The target is a TetR-like C-terminal domain-containing protein from Streptomyces.

Target sequence: MFGNKAGLLSSLYEEAVRLFVARLAAIHPTDNPANDVIRLGLAYRDYAVANPYLYAVLFSDRTVRCRSESDRPREVVEAYRPLVDAVRRGQRAGQFSSASAPEVIALSVWGTAHGLVSLVLSGNEPSELAVADCYERTLRALVAGWREEGRVPAFVDVT

Starting binder sequence: LSDDEELERFITKLLDRQTKIFLELLDNDDDDDDDEEDKVFEFIFELLKISKRLKARQEANNG

Co-folded model of the target and the binder:
């Protein structure tokens, strides 16, 4: 009885991943990998806001069995891969610190994007600040921070 | 946007709307064998086929 629902959910998940990967893959690499990371982050938000329920399927508790037991999809990793690749290119170009693995930097970008988008989609934005007004600036600040890893200013004793 | 990209966006938005309904059906622990549920499932299957066909056409044109 529930096999048809599970099969449909699995097929829907696979298509949701394919569409998400295709949207990120359309962000072609340029000679500015740090900016490519920002462009990927913008595409992430644009996709999620335009398609909130397909986006929800990517991270739904309902798909956990499909992802973790018999159908753990490599596609989740492939949706993440363009971002990791852009970070790696940025490290080679001196635009990000090489002290951290590119996966760590990419995860920080992904987690920030996911958190801000989740606030938008759940209607939990602070009333004085819309995520649309700060999303790109937040991502740019994050990228700048990873460029300067190891150069973070020490606490200055102001007394 | 090309005509194919516009059509893909439309199909994707339609699929997203049906996905909302599908997720709500999953949350509703009502096990009635409802003809309306079956229509939603069939519609999603058709949308999935169309979505795959549109993307395959784009890849063939670009390849």
């Amino acid at each position: 009885m529930f096999g048809n629902k599970a099969g449909l959910l699995s097929s829907l998940y696979e298509e949701a991943v394919r569409l998400f990967v295709a949207r990120l893959a359309a962000i072609h690499p340029t000679d500015n990998p740090a900016n490519d990371v920002i462009r990927l982050g913008l595409a992430y938000r644009d996709y999620a806001v335009a398609n909130p329920y397909l986006y929800a399927v990517l991270f739904s508790d309902r798909t956990v069995r499909c992802r973790s037991e018999s159908d753990r999809p490599r596609e989740v990793v492939e949706a993440y891969r363009p971002l990791v690749d852009a970070v790696r290119r940025g490290q080679r170009a001196g635009q990000f610190s090489s002290a951290s693995a590119p996966e760590v930097i990419a995860l920080s970008v992904w987690g920030t994007a996911h958190g801000l988008v989740s606030l938008v989609l759940s209607g939990n934005e602070p009333s004085e600040l819309a995520v649309a007004d700060c999303y790109e600036r937040t991502l740019r600040a994050l990228v700048a921070g990873w460029r300067e890893e190891g150069r973070v200013p020490a606490f200055v004793d102001v007394t | 946007l090309s005509d194919d990209e516009e059509l893909e966006r439309f199909i994707t938005k339609l699929l997203d709307r049906q996905t909302k309904i599908f997720l709500e059906l999953l949350d509703n622990d009502d096990d009635d064998d409802d003809d309306e549920e079956d229509k939603v499932f069939e519609f999603i299957f058709e949308l999935l086929k169309i979505s795959k066909r549109l993307k395959a056409r784009q890849e063939a044109n670009n390849g």

All structures and outcomes here are computed predictions, with no measured affinities behind them.

What happens with isoleucine in place of the binder's Leu25, which makes no lasting contact, and tryptophan in place of Phe45, which rests on the target's Leu8? The design ranks higher and becomes the parent for the next step. Ile25 grazes target Lys5, while Trp45 covers Gly7, Leu8 and Ser11, although binder Glu37 loses its salt bridge to Lys5. The larger ring plausibly fills space beside the glycine, but neither edit is tested alone.

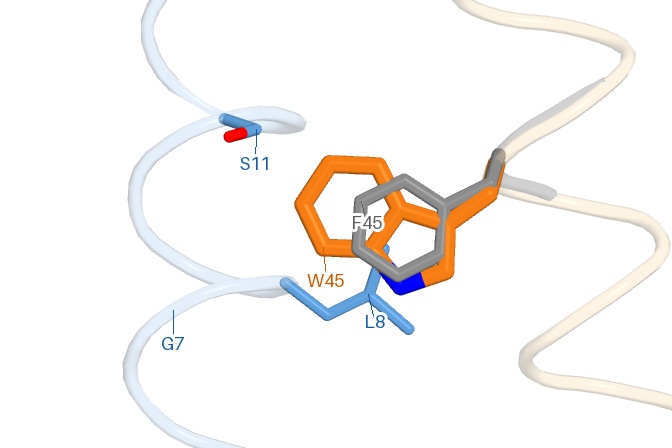
Tryptophan in place of Phe45 near target Gly7, Leu8 and Ser11, with the old side chain gray, the new one orange and target residues blue. Here and below, any dashes link polar atoms that lie close in one sampled model; a bond that most other predictions lack is treated as absent in the text.

How does the parent respond to leucine in place of Ile25, isoleucine in place of Leu26 and arginine in place of Glu37? Ile25 and Glu37 skim target Lys5; Leu26 contacts Lys5, Leu9 and Arg62, with a backbone hydrogen bond to Arg62. The variant ranks lower. Ile26 loses Leu9 and the hydrogen bond, and the other two positions lose touch. Branching near the backbone may fit poorly at 26, and Arg37 may repel Lys5.

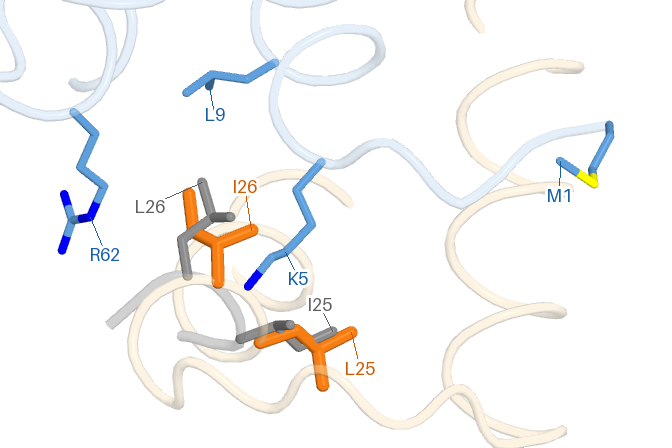
Isoleucine in place of Leu26 and leucine in place of Ile25, with target Met1, Lys5, Leu9 and Arg62.

What about asparagine in place of Asp16 and arginine in place of Lys55? Asp16 sits against target Asn51, Tyr53 and Leu54, hydrogen-bonding to the backbone of the latter two; Lys55 lies along Arg18. The rank holds about level, so the parent stays. Asn16 preserves those contacts, suggesting that the charge is dispensable. Arg55 adds a salt bridge to target Glu15, but binder Ser51 loses its backbone hydrogen bond to Arg18, perhaps offsetting it.

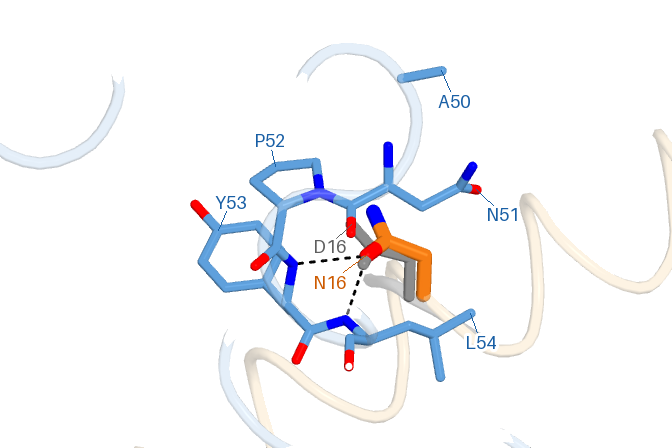
Asparagine in place of Asp16, with target Ala50 through Leu54.

Does it matter if alanine goes in place of Lys13, which brushes target Ala50 and Asn51, and glutamate in place of Asp27, which forms a salt bridge with target Arg62? The pair is predicted to be harmless, though no improvement. Ala13 just reaches Asn51 and Glu27 only grazes Arg62, so the bridge seems to contribute little.

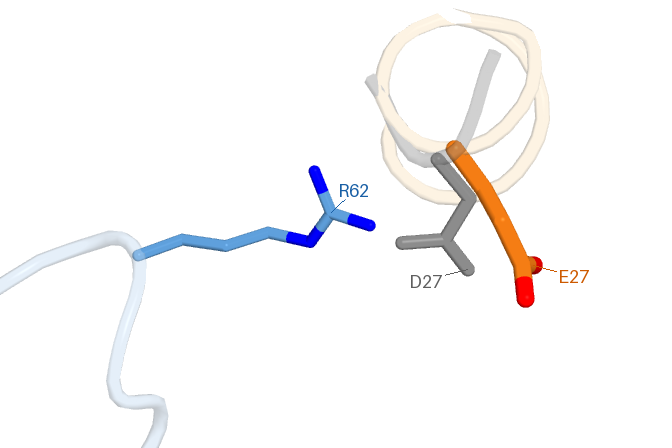
Glutamate in place of Asp27, with target Arg62.

What follows from serine in place of Asp27, the partner of target Arg62, and arginine in place of Phe41, which lies against target Lys5 and Leu8? Predicted affinity decreases. Ser27 loses contact, and Arg41 still meets Leu8 but brings positive charge close to Lys5. Since the previous step tolerates losing the bridge, repulsion and the missing ring are likelier causes.

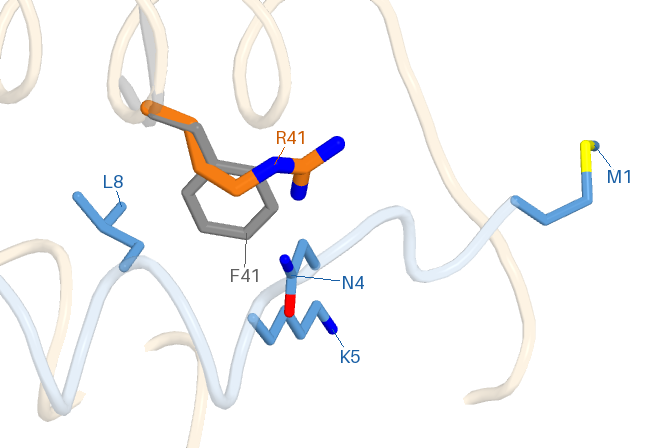
Arginine in place of Phe41, with target Met1, Asn4, Lys5 and Leu8.

How does the design fare with asparagine in place of Asp27, again bridged to target Arg62, and phenylalanine in place of Asp31, a loop residue skimming target Lys5? It ranks much like the parent. Asn27 hydrogen-bonds to Arg62, so a neutral partner appears adequate, while Phe31 finds nothing to rest on.

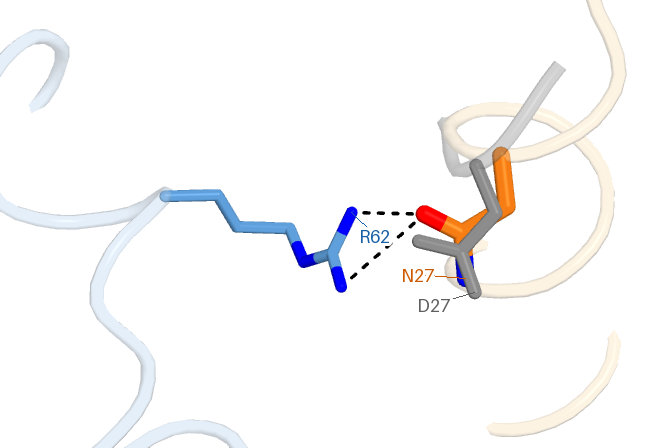
Asparagine in place of Asp27, with target Arg62.

What comes of tyrosine in place of Glu8, which grazes target Leu19, and leucine in place of Phe22, which nestles against target Leu8, Leu9 and Leu12? This step is predicted to be harmful. Tyr8 settles on Leu19, but Leu22 only brushes the three leucines. Binder Thr19 loses Leu12, and binder Leu23 trades Val57 for Tyr53. The smaller residue at 22 probably underfills this hydrophobic patch, though Tyr8 could share responsibility.

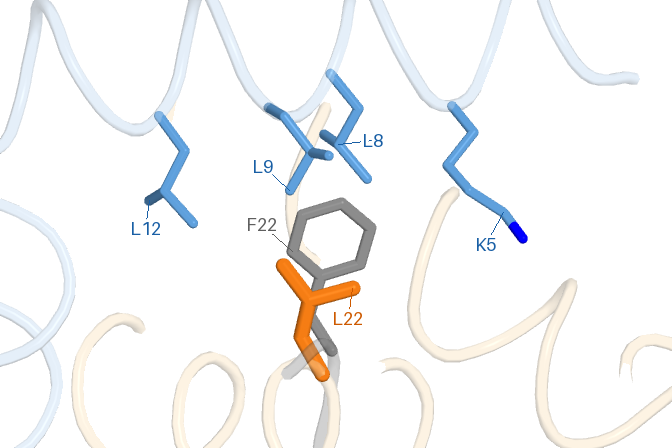
Leucine in place of Phe22, with target Lys5, Leu8, Leu9 and Leu12.

What is the effect of methionine in place of Glu8, serine in place of Asp30 and arginine in place of Lys55? The old residues graze target Leu19, graze Lys5 and lie along Arg18, respectively. The design ranks better, and all three edits carry forward in a new parent. Met8 rests on Leu19, Ser30 still skims Lys5, and Arg55 spans Glu15, Arg18 and Leu19, forming a salt bridge with Glu15. Binder Ser51 again loses its backbone hydrogen bond. Arg55 brought no gain alongside Asn16, so the benefit may depend on the combination, perhaps through fuller coverage of Leu19.

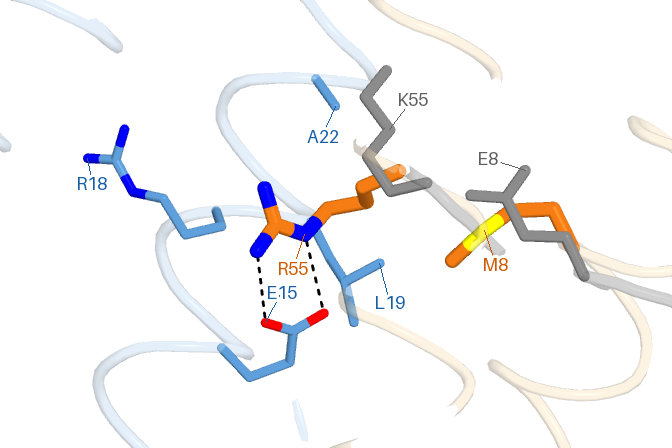
Arginine in place of Lys55 and methionine in place of Glu8, with target Glu15, Arg18, Leu19 and Ala22.

How does this parent take glutamate in place of Asp27, bridged to target Arg62, and valine in place of Asp33, a loop residue clear of the target? Predicted affinity is essentially unchanged. Glu27 grazes Arg62 and Val33 grazes Lys5. Binder Met8 slips off target Leu19, so that contact seems not to be essential.

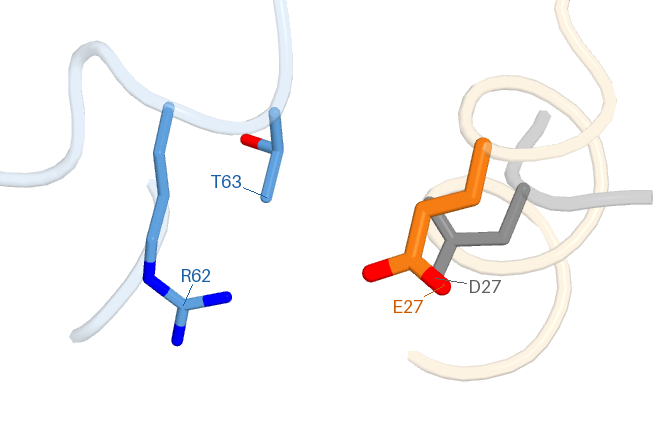
Glutamate in place of Asp27, with target Arg62 and Thr63.

And asparagine in place of Asp16, valine in place of Asp33 and glutamate in place of Arg53? Of these, only Asp16 engages the target, at Asn51, Tyr53 and Leu54. The rank hardly moves. Asn16 keeps the backbone hydrogen bonds, Val33 brushes target Lys5, and Met8 leaves target Leu19. Binder Glu53 touches nothing, which may explain why charge reversal is tolerated.

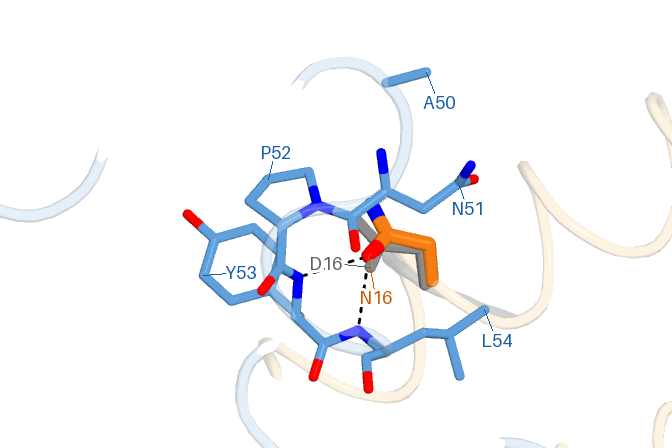
Asparagine in place of Asp16, with target Ala50 through Leu54.

What if glutamate goes in place of Asp27, bridged to target Arg62, and methionine in place of Ser51, which hydrogen-bonds to target Glu15? The edits are predicted to be neutral. Met51 lies against Glu15 and Leu19 without that bond, and Glu27 skims Arg62. Binder Leu26 gains a backbone hydrogen bond to Arg62, while binder Met8 and Arg55 lose Leu19 and Leu48 loses Leu12. Gains and losses may cancel.

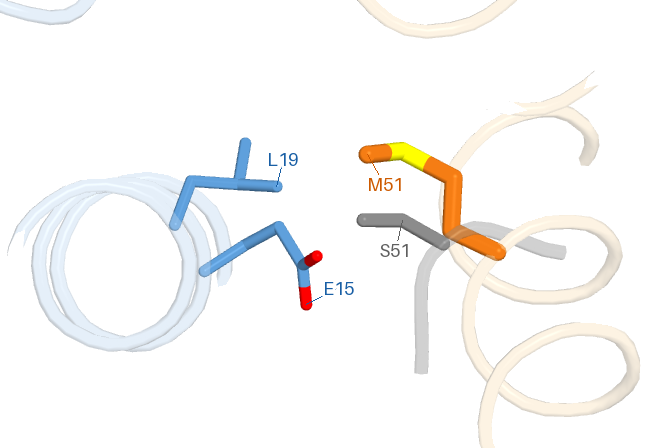
Methionine in place of Ser51, with target Glu15 and Leu19.

Does leucine in place of Asp4, which has no target partner, change matters alongside glutamate in place of Asp27 and methionine in place of Ser51, the partners of target Arg62 and Glu15? The variant ranks level with the parent. Leu4 makes no contact, Met51 only brushes Glu15 and Leu19, and the neighbors shift as before. Glu27 forms the salt bridge this time, again suggesting that it counts for little.

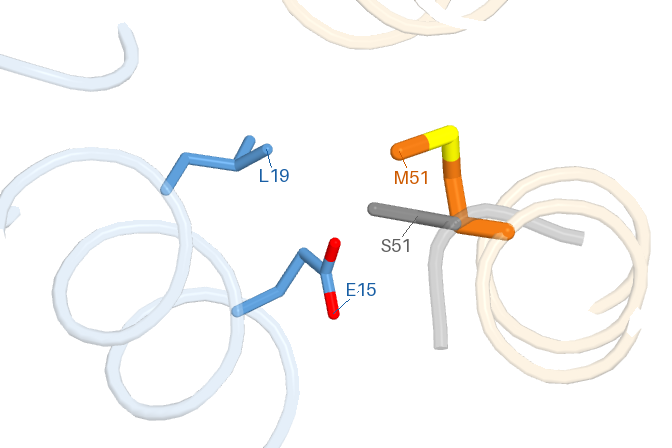
Methionine in place of Ser51, with target Glu15 and Leu19.

What results from glutamate in place of Lys20, which rests on target Tyr53, and isoleucine in place of Arg55, which contacts target Glu15, Arg18 and Leu19? The design ranks far lower. Glu20 stays on Tyr53 and adds a hydrogen bond, while Ile55 keeps Arg18 and Leu19 but loses Glu15 and its salt bridge. Binder Met8 and Leu26 lose Leu19 and Met1, respectively. Removing positive charge near Glu15 may be costly, but Lys55 managed without the bridge, so Glu20 could also matter.

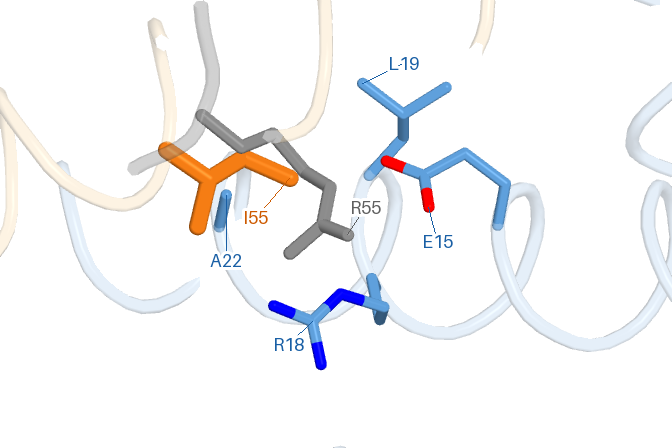
Isoleucine in place of Arg55, with target Glu15, Arg18, Leu19 and Ala22.

Where does the design land with asparagine in place of Asp16, glutamate in place of Asp27 and glutamine in place of Gly63? Asp16 hydrogen-bonds to the target backbone, Asp27 pairs with target Arg62, and Gly63 is free. It ranks about the same. Asn16 retains its bonds, while Glu27 and Gln63 make no lasting contact, further evidence that position 27 is forgiving.

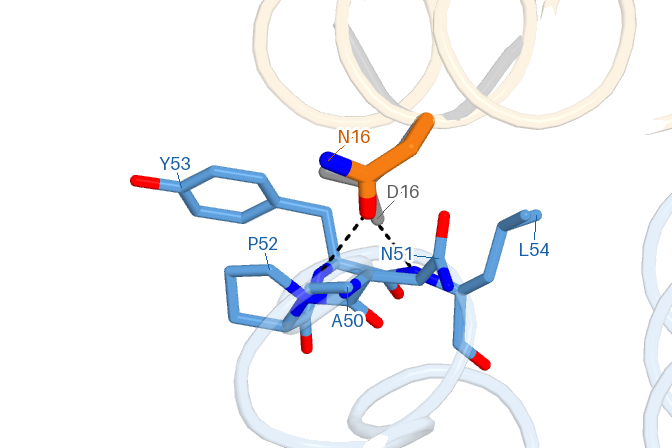
Asparagine in place of Asp16, with target Ala50 through Leu54.

What about aspartate in place of Leu26, which contacts target Met1, Lys5 and Arg62, and valine in place of Ile44, which rests on target Leu8? The variant ranks worse. Asp26 merely grazes Lys5, while Val44 keeps Leu8. Binder Trp45 loses Gly7, and binder Leu23 gains a backbone hydrogen bond to Arg62. Despite the nearby positive charges, position 26 probably needs nonpolar bulk against those side chains' carbon stems.

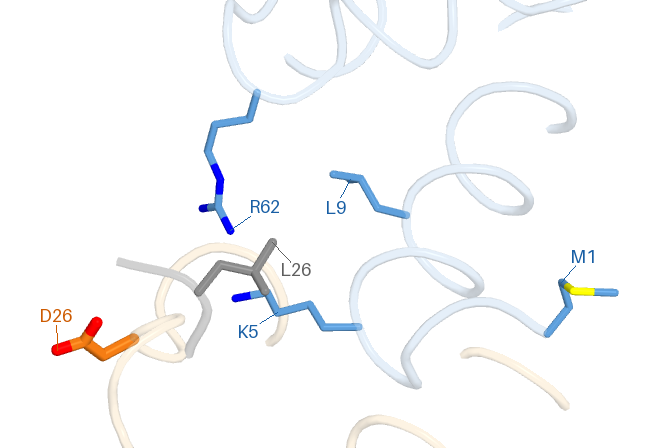
Aspartate in place of Leu26, with target Met1, Lys5, Leu9 and Arg62.

How do alanine in place of Arg9, which is clear of the target, and asparagine in place of Asp16, which meets target Asn51, Tyr53 and Leu54, compare with the parent? They are predicted to be harmless, without a gain. Ala9 touches nothing and Asn16 keeps the same contacts, presumably because its similar shape also accepts backbone hydrogen bonds.

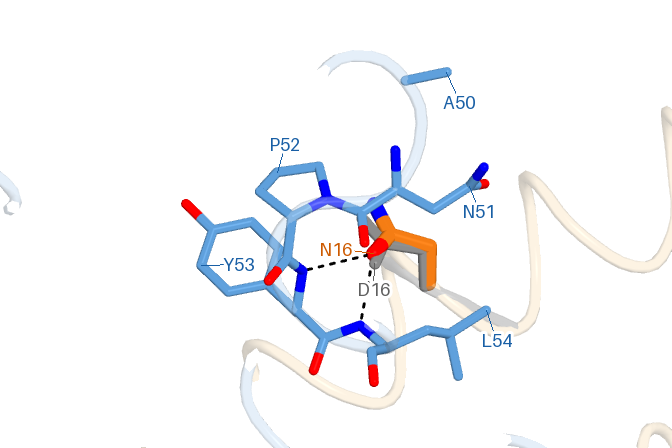
Asparagine in place of Asp16, with target Ala50 through Leu54.

What happens with glutamate in place of Leu23, tyrosine in place of Leu26 and serine in place of Asp29? Leu23 rests on target Val57, Leu26 on Met1, Lys5 and Arg62, and Asp29 on nothing. Predicted affinity decreases. Glu23 only skims Val57 and Arg62, Tyr26 trades Met1 for Leu9, Ser29 brushes Lys5, and binder Trp45 loses Gly7. A charge beside hydrophobic Val57 is a plausible cause, though the bulkier tyrosine may contribute.

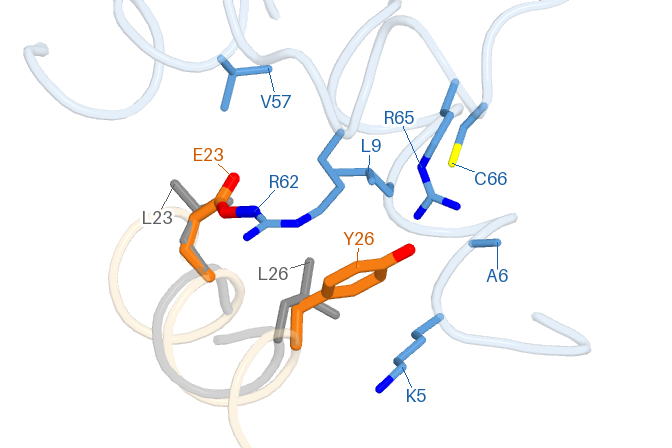
Tyrosine in place of Leu26 and glutamate in place of Leu23, with target residues including Lys5, Leu9, Val57 and Arg62.

The best design is therefore the parent carrying Met8, Ile25, Ser30, Trp45 and Arg55. It ranks higher than the start, and its interface is predicted with confidence.

Final binder sequence: LSDDEELMRFITKLLDRQTKIFLEILDNDSDDDDDEEDKVFEFIWELLKISKRLRARQEANNG

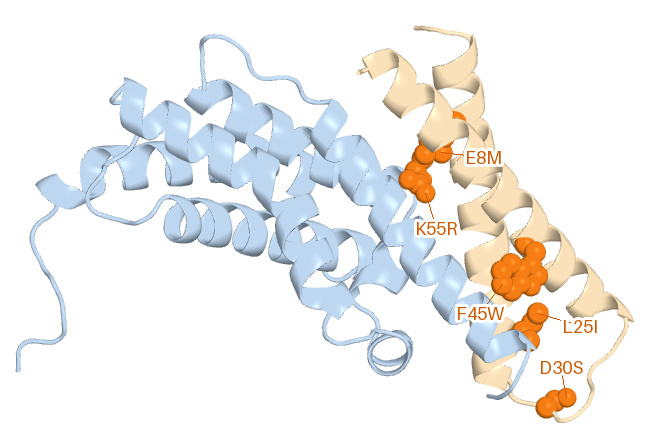
The final complex, with the target pale blue, the binder pale orange and side chains that differ from the start as orange spheres.

The predictions favor two binder helices covering the target's Leu8, Leu9, Leu12, Leu54 and Val57 with hydrophobic side chains: aromatic Phe22, Phe41 and Trp45, supported by Leu15, Leu23, Ile44 and Leu48. Leucine is favored at binder position 26, where every variant with a replacement ranks lower. Position 16 suits aspartate or asparagine, accepting hydrogen bonds from the backbone of target Tyr53 and Leu54, while binder Thr19 and Lys20 rest on Tyr53. Near target Glu15 and Leu19, the favored combination is a long, positive Arg55 with Met8. Binder positions 27 and 51 are more flexible.

Because the edits come in groups, the cautions are inferences. The predictions disfavor shrinking Phe22, putting positive charge near target Lys5, making binder positions 23 or 26 acidic, and especially combining glutamate at 20 with isoleucine at 55.